The target was the CRISPR-associated endoribonuclease Cas2 from an unclassified Thermoplasma: MYAILVYDVDEKRVSKINKYLKRYLIWVQNSVFEGEITDALLNEMMEGLDERLEEGDSVILYKFKTKGYVDRFIIGEKRDLNVI

The starting design was a minibinder of 94 residues: NELDKEYKLSVNFIAKMKNGKLADLSIDLTAKGGKLREKVRVHDSEDPEVEISIYRPAKYKSEEELIEKAKKLLEEGIKDAFELLDTLEKILSQ

In silico complex, binder last:
């Protein structure tokens, strides 16, 4: 599957979160990661991410069956729609 | 140490899409060892083409704190849900 992950954490923790997520996904920009991943690896990544999250944080996870669905879902400028 | 023990609380809003349509919609409020569930469901979708989840964690130390933080998380989760549904409405109208 293809995943896009957007997180919001305290700026002091961004570097640690990025270092962790780079084990699984490709850094795009800001707090946005994406890439091809299996269900097993995605679950492992999310478990470890949850252990690193603190109150006040948030994570948006987009899961696409295949990468081809990404373009059909994004209407406006890339990435602006996944920040709520 | 049990005196300083913190327990996890989270809200997760999930939308699933199949065939260009909204197929499943839920909001889950979860506390340690149990599940406080609120679920709004359009359909029970198997093998979705797109799944979007919005996750927010919290921690609590007492039942009083649990209730207060659960209310806050639900408010935040419902706001996230409204914003995502507004975005999906634009996408689904095409």
């Amino acid at each position: 599957m293809y995943a896009i992950l957007v997180y919001d954490v305290d700026e002091k923790r961004v570097s640690k979160i990025n270092k962790y997520l780079k084990r699984y996904l490709i850094w795009v920009q800001n707090s946005v990661f994406e890439g091809e991943i299996t269900d097993a690896l995605l679950n492992e990544m999310m478990e470890g991410l949850d252990e690193r999250l603190e109150e006040g944080d948030s994570v948006i996870l987009y899961k696409f069956k295949t990468k081809g669905y990404v373009d059909r879902f994004i209407i406006g400028e890339k990435r602006d729609l996944n920040v709520i | 140490n049990e005196l300083d023990k913190e327990y996890k609380l989270s809200v997760n809003f999930i939308a699933k899409m199949k065939n260009g349509k909204l197929a499943d919609l839920s909001i889950d409020l979860t506390a340690k060892g149990g599940k406080l569930r609120e679920k709004v469901r359009v359909h029970d979708s198997e093998d979705p083409e797109v799944e979007i989840s919005i996750y927010r964690p919290a921690k609590y130390k007492s039942e009083e704190e649990l209730i207060e933080k659960a209310k806050k998380l639900l408010e935040e989760g419902i706001k996230d849900a409204f914003e995502l549904l507004d975005t999906l409405e634009k996408i689904l109208s095409q």

The site centred on a target strand running from Ser58 to Phe64. Binder residues 49 to 55 paired with this strand and the adjoining Lys65 through backbone hydrogen bonds. The target offered acidic Asp50 and Glu55 at one end, and basic Lys63 and Lys65 toward the other, near the aromatic Tyr62, Phe64, Tyr69 and Phe73. All structures and binding outcomes described here were computed, and none was measured.

The short version for Ile54Val, in the binder's pairing strand: likely better binding. Both side chains rested against target Ile60, so the contacts did not explain the gain. Valine kept the β-branched shape that suits a strand, and its smaller size may have fitted more comfortably. This variant became the running best.

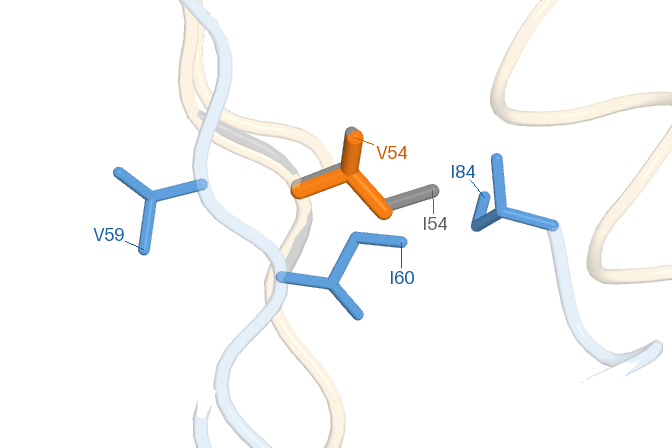
Ile54Val, with the old side chain in gray, the new one in orange, and target Val59, Ile60 and Ile84 in blue. Throughout, dashed lines are the polar contacts of just the one model drawn; some don't hold up in repeat predictions, and the text doesn't count them.

Once Ser53Gln was introduced next door, the binder was predicted to hold the target more loosely. The backbone hydrogen bond to target Leu61 persisted, leaving no evident cause, and serine was retained.

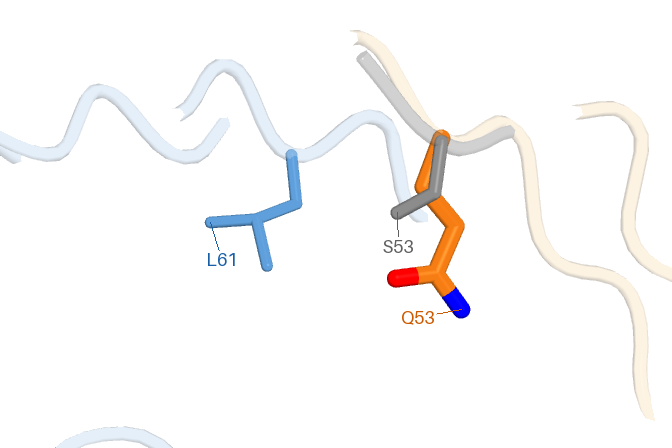
Ser53Gln beside target Leu61.

The binder bearing Ile52Val was expected to stick less well than the running best. On the pairing strand, isoleucine had touched target Tyr62 and Phe73, whereas valine reached only Tyr62. The shorter chain probably buried less aromatic surface, and the change was dropped.

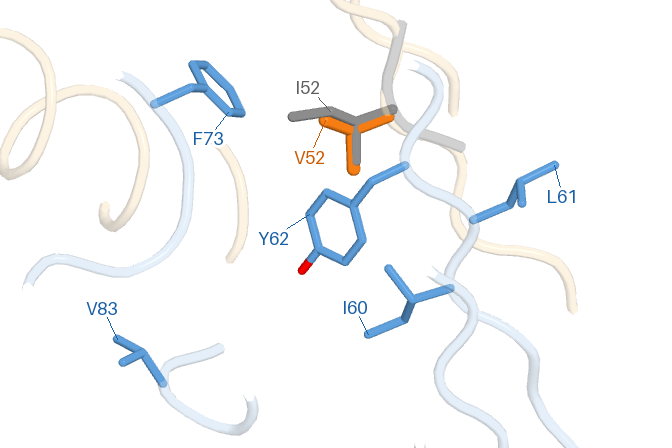
Ile52Val with target Ile60, Leu61, Tyr62, Phe73 and Val83.

Put simply, Pro57Ala made the modelled binding far weaker. Near the end of the strand, proline had nestled against target Leu53 and Asp57, which alanine only grazed. Binder Lys8 and Lys59 gained polar contacts, but Ile52 and Leu88 left target Phe73, and binder Lys69 stopped leaning on target Glu55. Alanine may have suffered because it gave up packing without offering a polar group in exchange. Proline stayed.

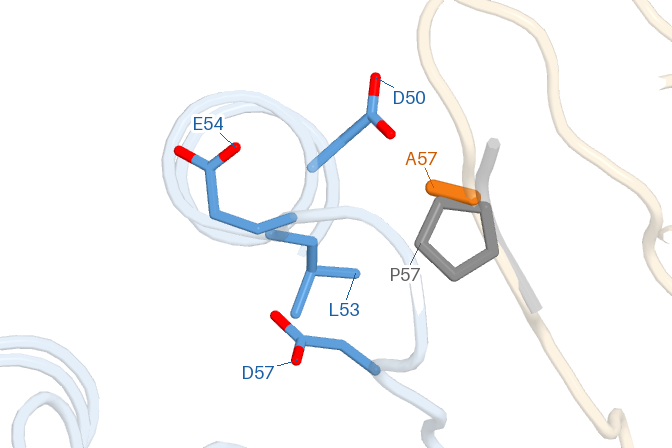
Pro57Ala with target Asp50, Leu53, Glu54 and Asp57.

For Glu49Gln, in the loop before the pairing strand, the forecast was worse binding. Glutamine preserved the backbone bond to target Lys65 and the contact with target Tyr69, even adding a hydrogen bond to the latter. Removing a negative charge near the target's lysines may have outweighed that addition, and glutamate was kept.

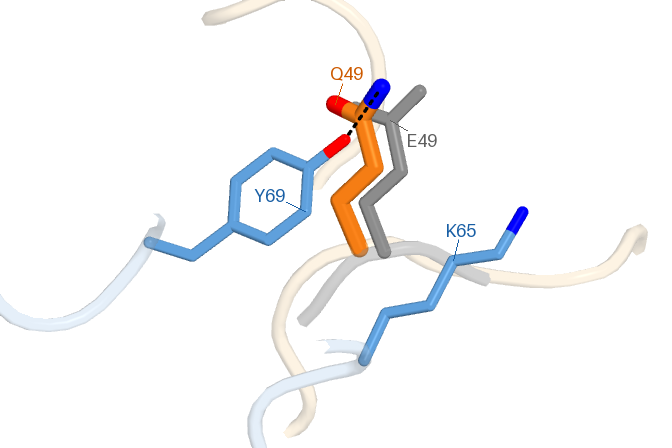
Glu49Gln with target Lys65 and Tyr69.

With Lys69Arg in its helix, the binder was predicted to bind more loosely. Lysine had both lain against target Glu55 and formed a salt bridge with it. Arginine kept only the bridge, suggesting that fit mattered along with charge. The variant was set aside.

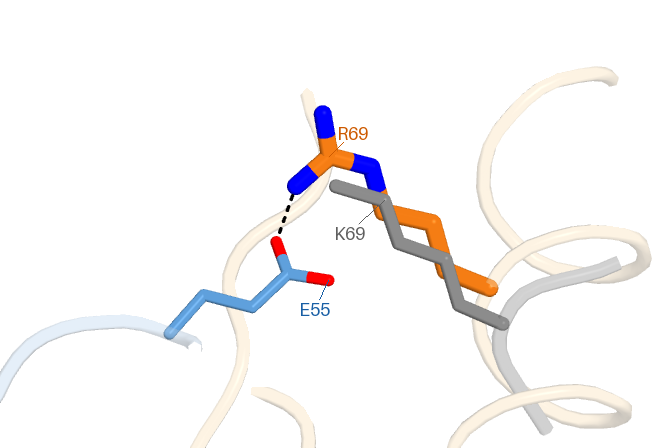
Lys69Arg opposite target Glu55.

The binder bearing Lys69Asn fared far worse in predicted binding than the running best. Short, neutral asparagine made no lasting target contact, and the missing bridge to target Glu55 was a plausible cause. Binder Ala58 also parted from Glu55, and Ile52 from target Phe73. New contacts by binder Glu49 and Tyr55 did not compensate, so lysine remained.

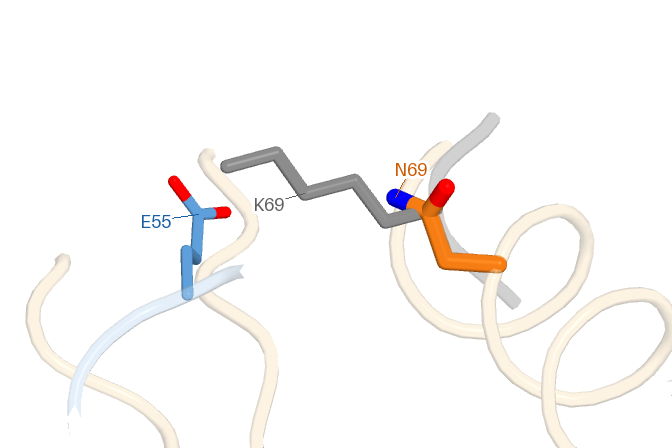
Lys69Asn opposite target Glu55.

In plain terms, Arg56Gln was expected to make the binder stick far less tightly. Arginine had lain against target Ser58 near the end of the paired strands, while glutamine scarcely reached it or the adjacent Asp57. Arginine's length, and perhaps its charge beside an acidic loop, seemed useful, and it was retained.

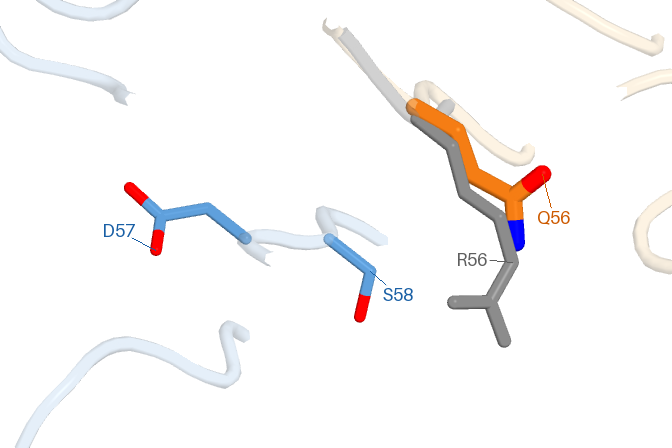
Arg56Gln with target Asp57 and Ser58.

The short version for Glu83Val, in the binder's helix: likely worse binding. Glutamate had no persistent target partner, whereas valine touched target Ile84. The added contact did not explain the result, although valine's low helix propensity might. The change was discarded.

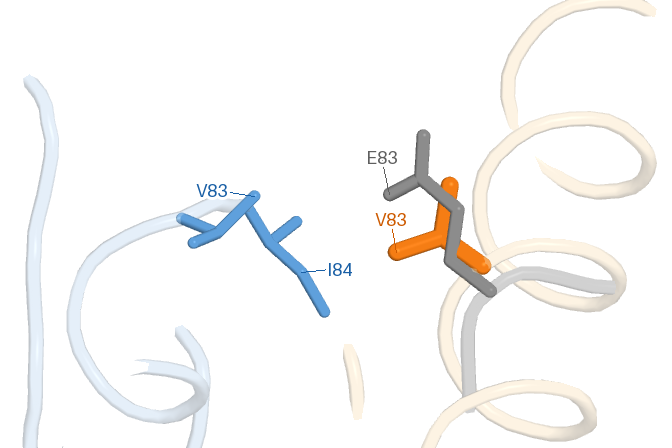
Glu83Val near target Val83 and Ile84.

Once Pro57Ser was introduced, the binder was predicted to hold the target more tightly. Proline's packing against target Leu53 and Asp57 gave way to a hydrogen bond with the backbone of target Glu54, something alanine's side chain could not supply. Target Asp50 also changed partners, losing its salt bridge to binder Lys8 while engaging Arg37 through packing and a salt bridge, and Lys35 through its backbone. These gains apparently outweighed the withdrawal of binder Val50 and Ile52 from target Phe73. Pro57Ser joined Ile54Val in the running best.

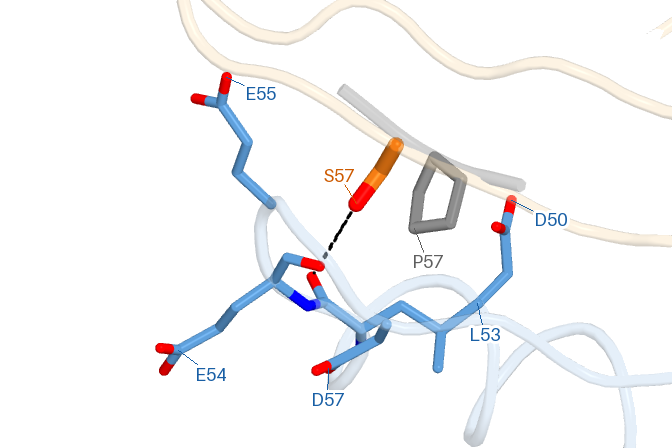
Pro57Ser with target Asp50, Leu53, Glu54, Glu55 and Asp57.

The binder bearing Glu49Ser was modelled as sticking far worse than this new running best, in which Glu49 formed a salt bridge with target Lys65. Serine kept the backbone bond, touched Lys65 and hydrogen-bonded to target Tyr69, but that bridge vanished, as did the one from binder Asp47. As with glutamine, neutral contacts seemed a poor substitute for charge, and glutamate stayed.

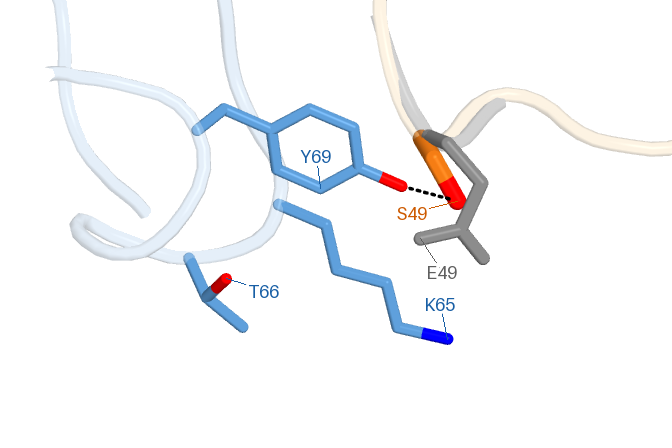
Glu49Ser with target Lys65, Thr66 and Tyr69.

Put simply, Ile52Pro greatly weakened the predicted binding. Proline still met target Tyr62, but binder Glu49 lost its bridge to target Lys65, Tyr55 its packing against target Val59, and Gln94 its bond to target Arg72. Despite new contacts with target Leu61, proline's constrained backbone and missing amide hydrogen probably disturbed the strand. It was not carried forward.

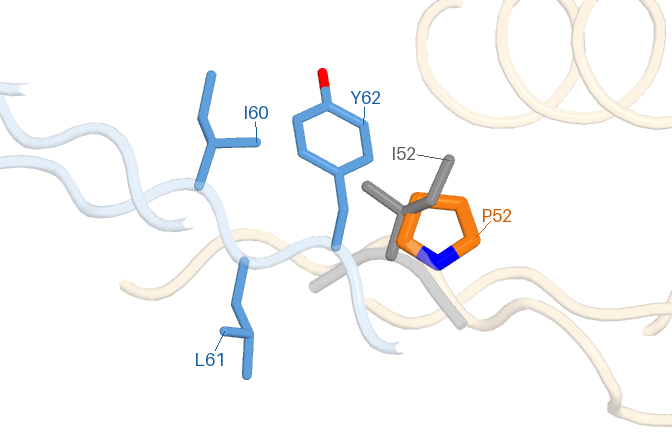
Ile52Pro with target Ile60, Leu61 and Tyr62.

For Ser53Gln, now tried alongside Ser57, the forecast was far worse binding. Glutamine kept the backbone bond to target Leu61 and added packing there. However, target Asp50 exchanged binder Lys35 and Arg37 for Lys8 and Tyr55, a rearrangement that may account for the larger penalty this time. Serine again remained.

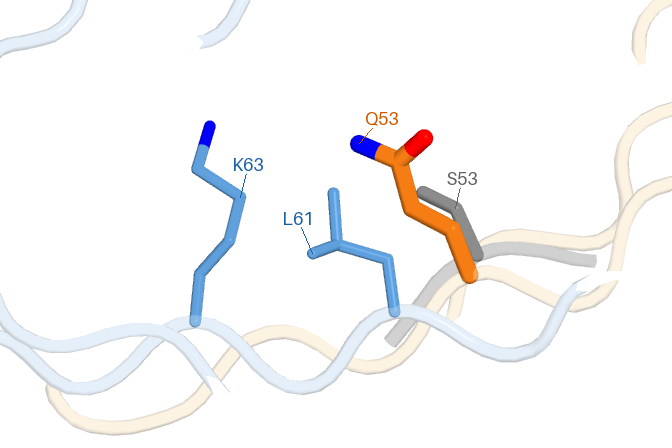
Ser53Gln with target Leu61 and Lys63.

With Arg56Leu in place, the binder was expected to bind far more loosely. Arginine had contacted target Ser58, but the leucine variant could not be placed reliably, so its contacts were unknown. The outcome was consistent with a preference for a long, positive side chain, and arginine stayed.

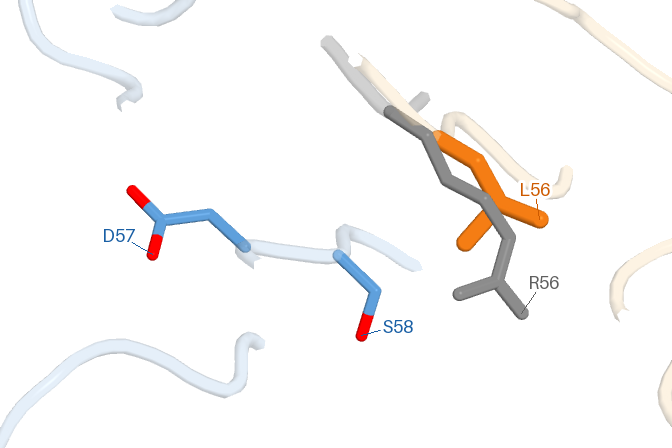
Arg56Leu with target Asp57 and Ser58.

The binder bearing Glu51Lys was predicted to stick less well than the running best. This strand position kept its backbone bond to target Lys63, but packing and a salt bridge gave way to neighbouring positive charges, which presumably repelled. Binder Gln94 also lost its bond to target Arg72. The change was rejected.

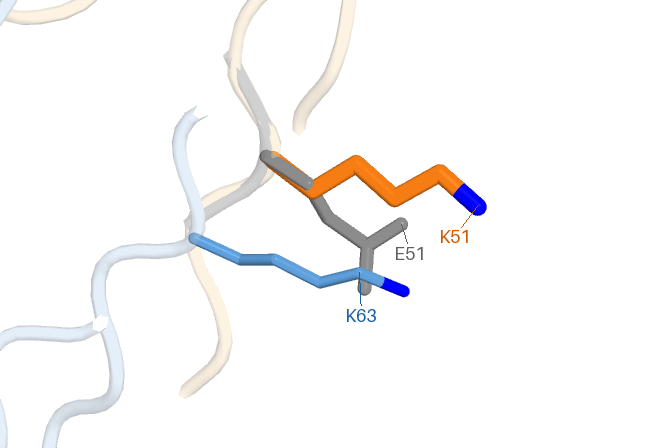
Glu51Lys opposite target Lys63.

In plain terms, Glu51Ile made the computed binding far weaker. Isoleucine preserved the backbone bond and packing with target Lys63 but could not form the salt bridge. Target Asp50 again traded binder Lys35 and Arg37 for Lys8 and Tyr55, which may explain why a neutral residue cost more than charge reversal. Glutamate was kept.

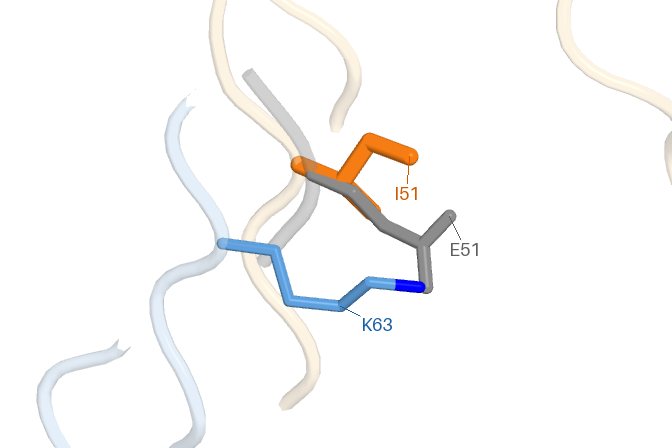
Glu51Ile opposite target Lys63.

The best design overall was Ile54Val/Pro57Ser, with a confidently modelled interface and better predicted binding than the start: NELDKEYKLSVNFIAKMKNGKLADLSIDLTAKGGKLREKVRVHDSEDPEVEISVYRSAKYKSEEELIEKAKKLLEEGIKDAFELLDTLEKILSQ

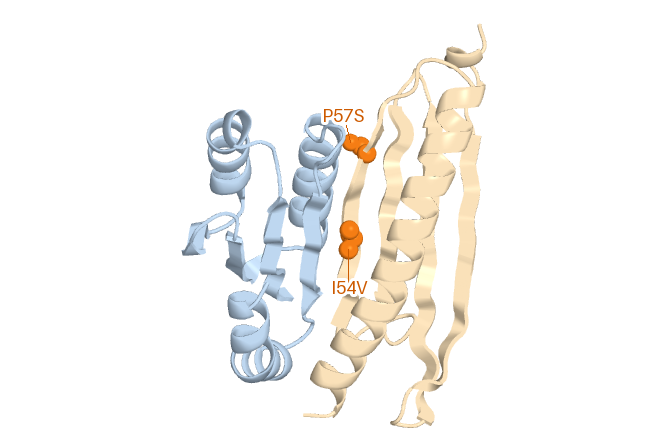
The final complex, with the target in pale blue, the binder in pale orange and the Ile54Val/Pro57Ser side chains as orange spheres.

For this target, the predictions favored a binder strand paired through its backbone with target Val59, Leu61, Lys63 and Lys65. Along that strand they preferred isoleucine at 52 against target Tyr62, serine at 53, and valine at 54 against target Ile60. Toward the basic end of the site, they favored glutamates at 49 and 51, facing target Lys65 and Lys63. Toward the acidic end, they favored arginine at 56 beside target Ser58, a serine hydroxyl at 57 for the backbone of target Glu54, and lysine at 69 for target Glu55, with binder Lys35 and Arg37 engaging target Asp50.

The predictions disfavored removing the charges at binder positions 49, 51, 56 and 69, as well as proline or valine at 52, glutamine at 53, alanine at 57, arginine at 69 and valine at 83. An extra contact alone was no assurance of better predicted binding, which seemed to depend more on an undisturbed strand with complementary charges at both ends.